A glutamate on a loop, holding its charge beside a greasy patch of valine and isoleucine, was the most distinctive residue of this site. It belonged to our target, the universal stress protein UspA2 from Methanobrevibacter.

Here is the target sequence: MYKKIILPTDGSEYSNREILRATKLLAEDGEVIILSVATELRKTAFQRSKDIDRANKESIQEAKEYVAAMKKGFDDSVNVRTKVVVGFPAEAINQVAEEEGADLIIIASSGKRGLHRFVIGSVAEKVLKDSEIDVLLVHD

And here is the antibody Fv we started from: VH: QVQLQESGAEVMKPGASVKISCKATGYTSTDNYVEWVKQRPGHGLEWIGEIYLEKGSAYYNEKFKGKATFTADTSSNTAYMQLSSLTSEDSAVYYCARYYAYPFYWGQGTTLTVSS VL: DIELTQSPATLSVTPGDSVSLSCRASQSVSFYLHWYQQKSHESPRLLIKYIDLLESGIPSRFSGSGSGTDFTLSINSVETEDFGMYFCQQAYSYPYTFGGGTKLEIK

Every structure and outcome I describe came from a model's prediction, not from an experiment. Numbering runs sequentially along each chain. I'll call the binder's residues heavy or light, and the rest, like that glutamate, E40, are the target's. Each mutant was made from and compared with the template, meaning the best design up to that point.

We began in CDR-H3 with heavy Y102L. Basically, this substitution pushed predicted binding sharply downward. The tyrosine had lain against V85, A92, Q95 and V96, and with leucine the model could not place the antibody reliably. Perhaps a branched side chain could not cover that surface as a flat ring did.

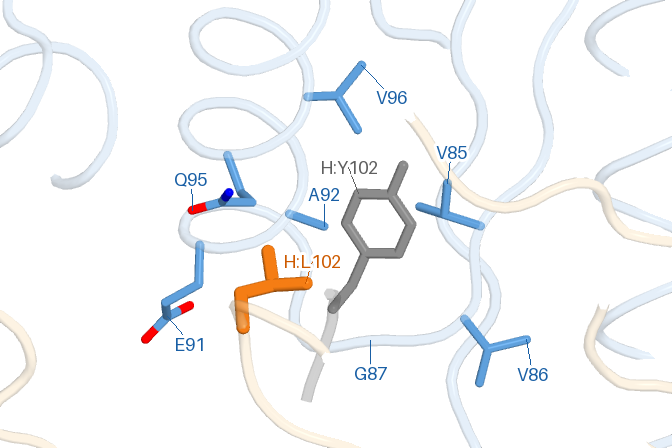
Heavy Y102L near target V85, A92, Q95 and V96, with the old side chain gray, the new one orange and the target's residues blue. Throughout, dashed lines are the polar contacts of just the one model drawn; the description keeps to bonds found in a majority of the models.

Carrying light S93D and light Y96R, both in CDR-L3, the binder was predicted to bind better than the template. The serine had lacked a steady partner, whereas the aspartate formed a salt bridge with R48. The tyrosine had grazed R42 and R48, and the arginine only grazed K43. Elsewhere, heavy Y59 settled against A45, while light Y94 met T44 and hydrogen-bonded to the K43 backbone. This mutant alone could not divide the credit, and both substitutions entered the template.

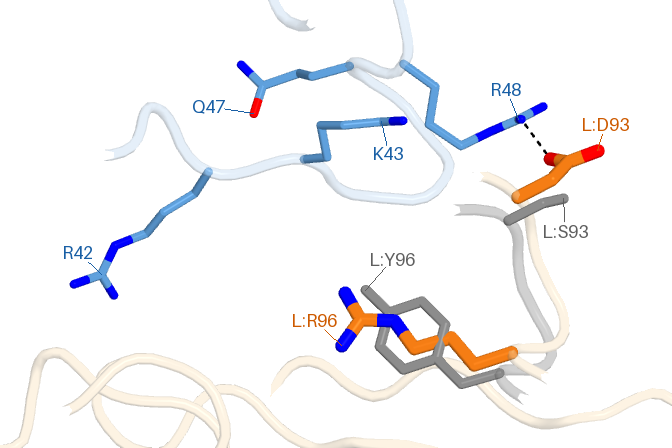
Light S93D and light Y96R, with target R42, K43, Q47 and R48.

With light F31N and light Y50N in place, modelled binding was far weaker than for the template. Light F31 in CDR-L1 had rested on the helix bearing N56, K57 and I60. Light Y50 in CDR-L2 had hydrogen-bonded to E40 while covering I60 and V86. No dependable complex emerged, plausibly because small polar amides could not replace the aromatic surface.

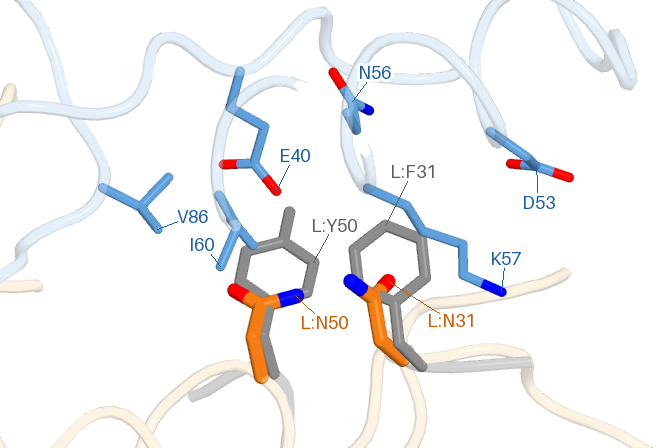
Light F31N and light Y50N, with target E40, N56, K57, I60 and V86.

Heavy Y102A pushed predicted binding downward. Alanine still touched A92, but gave up V85, Q95, V96 and the tyrosine's hydrogen bond to E99. Light S56 lost its bond to E99 too, and heavy Y100 left E40. In exchange, heavy A101 reached F88 and E91, and the light L54 backbone bonded to K83, which may have softened the loss.

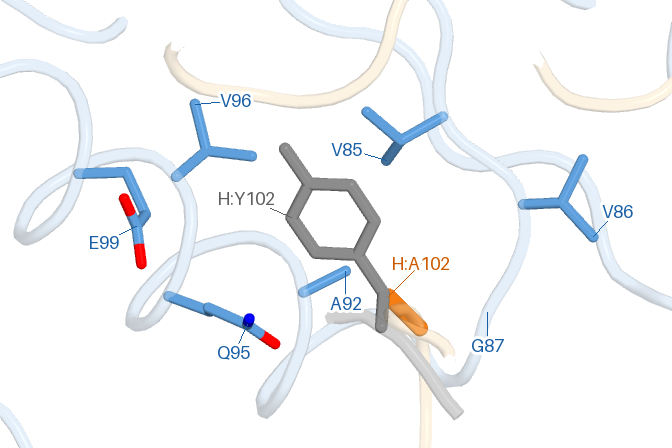
Heavy Y102A, with target V85, A92, Q95, V96 and E99.

Carrying heavy Y59M in CDR-H2 and light D52E in CDR-L2, the binder was expected to bind worse than the template. Methionine sat against A45 as tyrosine had, and glutamate preserved the salt bridge to K64. Light Y94 slipped off A45, but the contacts otherwise offered little explanation, and neither substitution could be singled out.

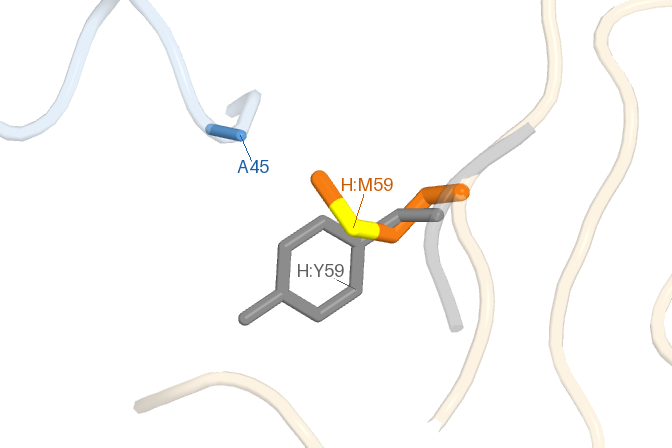
Heavy Y59M beside target A45.

With light R96Y in place, computed binding was much weaker than for the template. Either side chain merely brushed K43, so the contacts did not say why. But this reversion left light D93 intact, showing that the arginine mattered in its own right in the predictions.

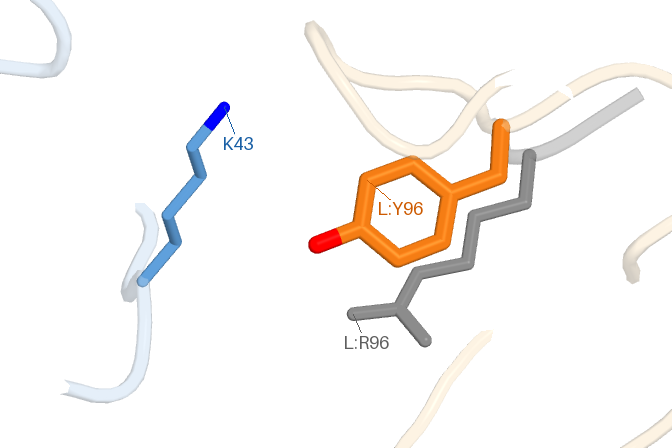
Light R96Y beside target K43.

Together, light Y32K and light L53V drove predicted binding steeply downward. In CDR-L1, the tyrosine had hydrogen-bonded to D53 and N56, and in CDR-L2, the leucine had nestled against I60 and V84. The mutant found no convincing position on the target. A flexible lysine may have lacked the ring's fixed geometry despite the nearby acid, or valine may have fallen short of the hydrophobic patch.

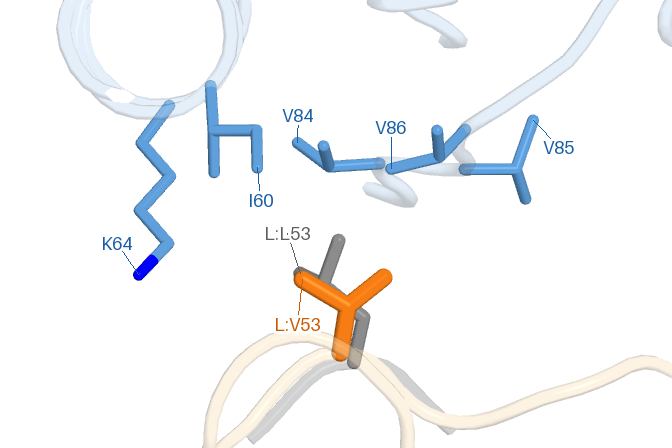
Light L53V, with target I60, K64, V84, V85 and V86.

Carrying heavy Y102S, the binder bound far worse than the template in the model. Serine only skimmed V85, V86, Q95 and E99, although heavy P103 gained contact with E99. Leucine, alanine and serine had now all fallen short, suggesting that this surface suited a broad ring. Size alone could not be the story, because alanine, the smallest, cost the least.

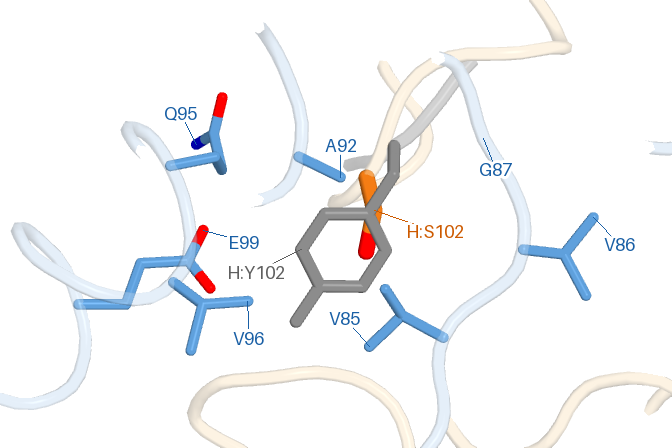
Heavy Y102S, with target V85, V86, A92, Q95 and E99.

With light Y50K in place, predicted binding was far weaker than for the template. You might have imagined lysine pairing with E40, but the model reached no trustworthy arrangement. Tyrosine had offered a hydroxyl to that glutamate and a ring to I60 and V86, and an opposite charge apparently could not replace the combination.

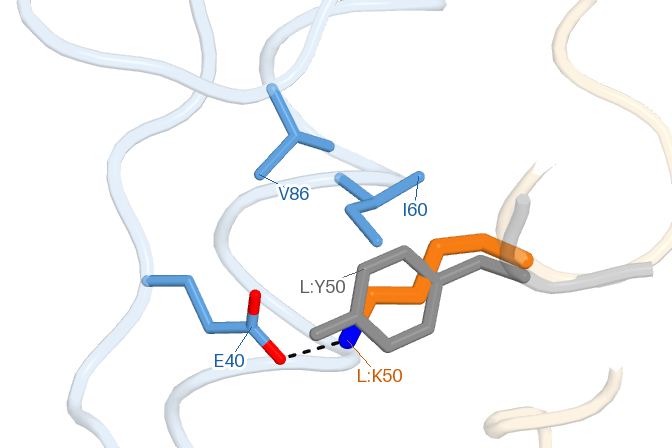
Light Y50K, with target E40, I60 and V86.

Basically, light Y50A sent modelled binding a long way downward. Alanine hardly reached I60 and lost E40 and V86, while heavy Y100 also came off E40. Other residues stepped in: heavy Y99 hydrogen-bonded to E40, and light K49 formed a salt bridge with it and leaned on V86. Giving the glutamate new partners was seemingly not enough without the ring's packing.

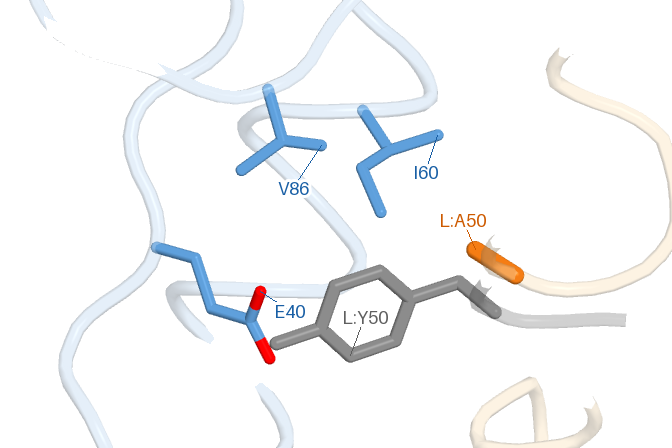
Light Y50A, with target E40, I60 and V86.

Carrying heavy Y100D in CDR-H3, the binder was predicted to bind worse than the template. The tyrosine had pressed against E40, while the aspartate made only glancing contact with R42 and F88. The likely costs were lost packing and a negative charge brought near the glutamate.

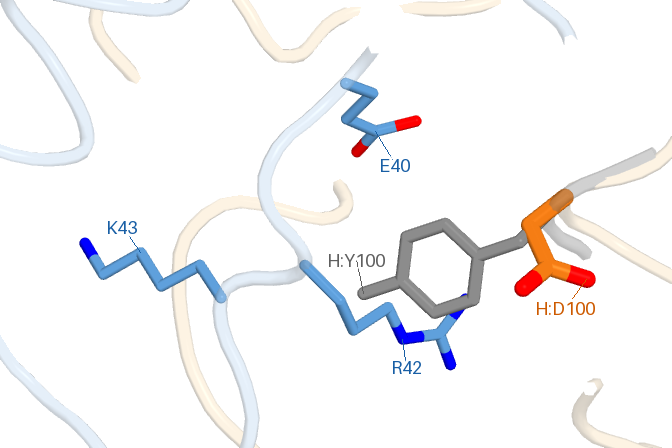
Heavy Y100D, with target E40, R42 and K43.

With light D93V in place, expected binding was weaker than for the template. Valine found no lasting partner, the salt bridge to R48 vanished, and light Y94 lost A45. This suggested that the aspartate also made its own contribution, probably by pairing with the target's positive charge.

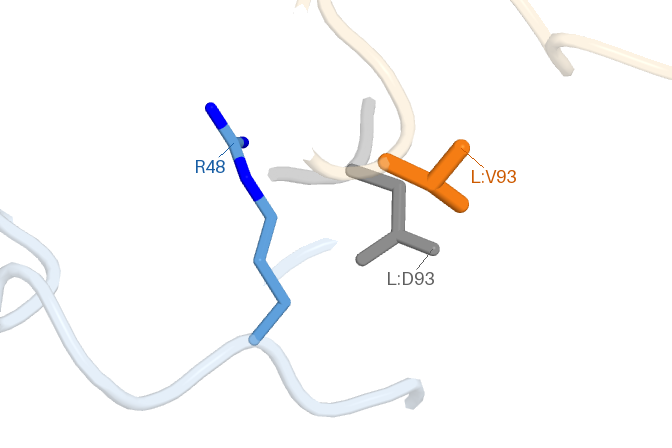
Light D93V beside target R48.

Heavy P103N, in CDR-H3, pushed predicted binding upward. Proline had rested on Q95, yet asparagine made no consistent contact, and its neighbours lost ground as heavy Y100 left E40 and heavy Y102 left V85 and A92. The gains lay elsewhere, with heavy Y33 packing against and hydrogen-bonding to T44, and heavy E50 bonding to the A45 backbone. Removing proline's backbone constraint may have let the heavy chain settle differently. This mutant became the template.

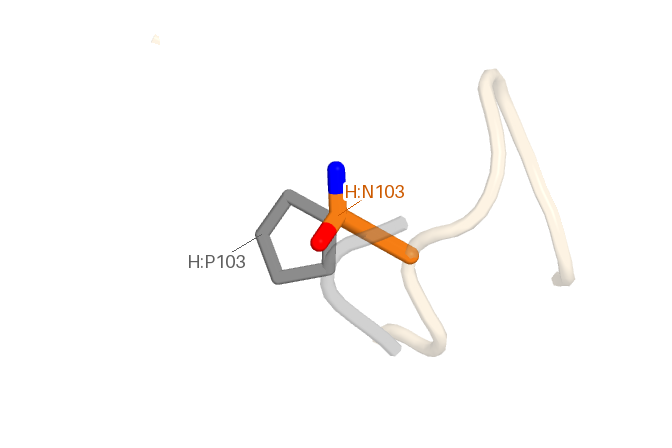
Heavy P103N, with the old binder laid onto the new pose and no target residue close enough to draw.

Carrying heavy Y99E and light L53M, the binder was computed to bind far worse than the template. Heavy Y99 in CDR-H3 had been lying against E40 and hydrogen-bonding to it, and light L53 had covered I60 and V84. The mutant could not be placed with any certainty. Repulsion between the glutamates was a plausible cause, though methionine could also have fitted poorly.

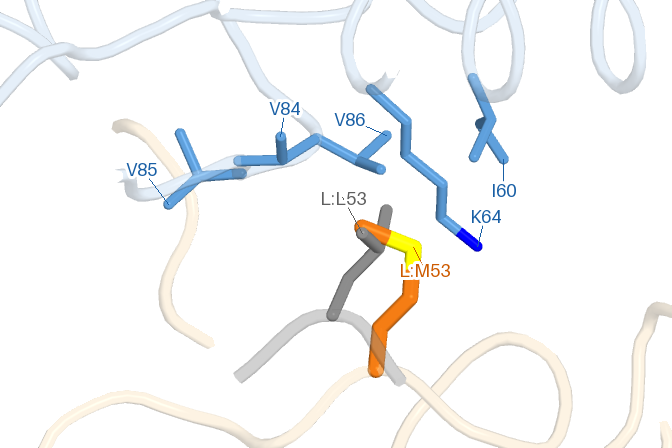
Light L53M, with target I60, K64, V84, V85 and V86.

With light R96Y in place, this time alongside heavy N103, predicted binding was much weaker than for the template. Here the arginine had been hydrogen-bonding to the K43 backbone, whereas tyrosine just brushed R42, and the antibody shifted. Heavy E50 gained a salt bridge to R42, heavy Y99 bonded to the V86 backbone and heavy Y100 met E91. However, heavy Y33 let go of T44, and heavy E50 lost its bond to A45. The arginine may have helped hold the antibody in register with that loop.

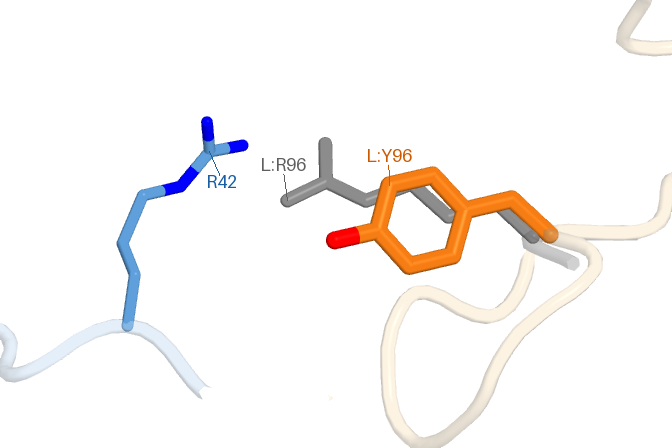
Light R96Y beside target R42, with the old binder laid onto the new pose.

The best design overall therefore carried light S93D, light Y96R and heavy P103N. It was predicted to bind far better than the starting antibody, with a confidently modelled interface.

Here is its sequence: VH: QVQLQESGAEVMKPGASVKISCKATGYTSTDNYVEWVKQRPGHGLEWIGEIYLEKGSAYYNEKFKGKATFTADTSSNTAYMQLSSLTSEDSAVYYCARYYAYNFYWGQGTTLTVSS VL: DIELTQSPATLSVTPGDSVSLSCRASQSVSFYLHWYQQKSHESPRLLIKYIDLLESGIPSRFSGSGSGTDFTLSINSVETEDFGMYFCQQAYDYPRTFGGGTKLEIK

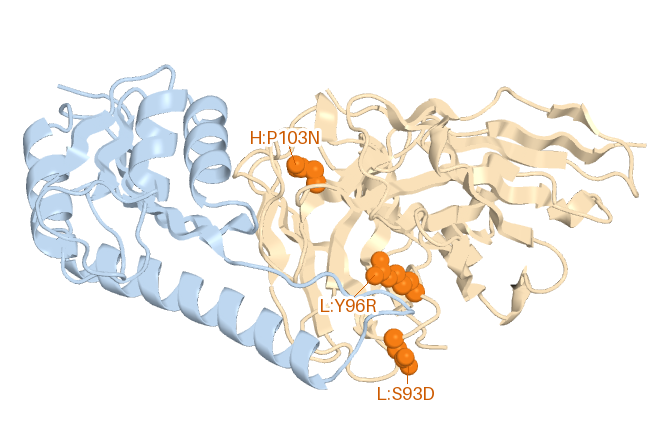
The whole final complex, with the target pale blue, the binder pale orange and the side chains that differ from the start as orange spheres.

So what did this target want from a binder? Along its loop from K43 to R48, the predictions favored an acid at light 93 to meet R48 and an arginine at light 96 by the K43 backbone, with light Y94 and heavy Y33, E50 and Y59 lining the same stretch. Around E40 and the neighbouring hydrophobic surface, they favored tyrosine at light 50, heavy 100 and heavy 102, the last of which ended up against E40, V86, G87 and F88. At heavy 103 they preferred asparagine to proline, even without a steady contact.

The favored interface also kept aromatics at light 31, light 32 and heavy 99, leucine at light 53, and aspartate at light 52 facing K64, though those positions were changed only in pairs. What the predictions warned against was returning light 96 to tyrosine, removing the charge opposite R48, bringing acids near E40, and trading interface rings for smaller or charged side chains, even when the charge looked complementary.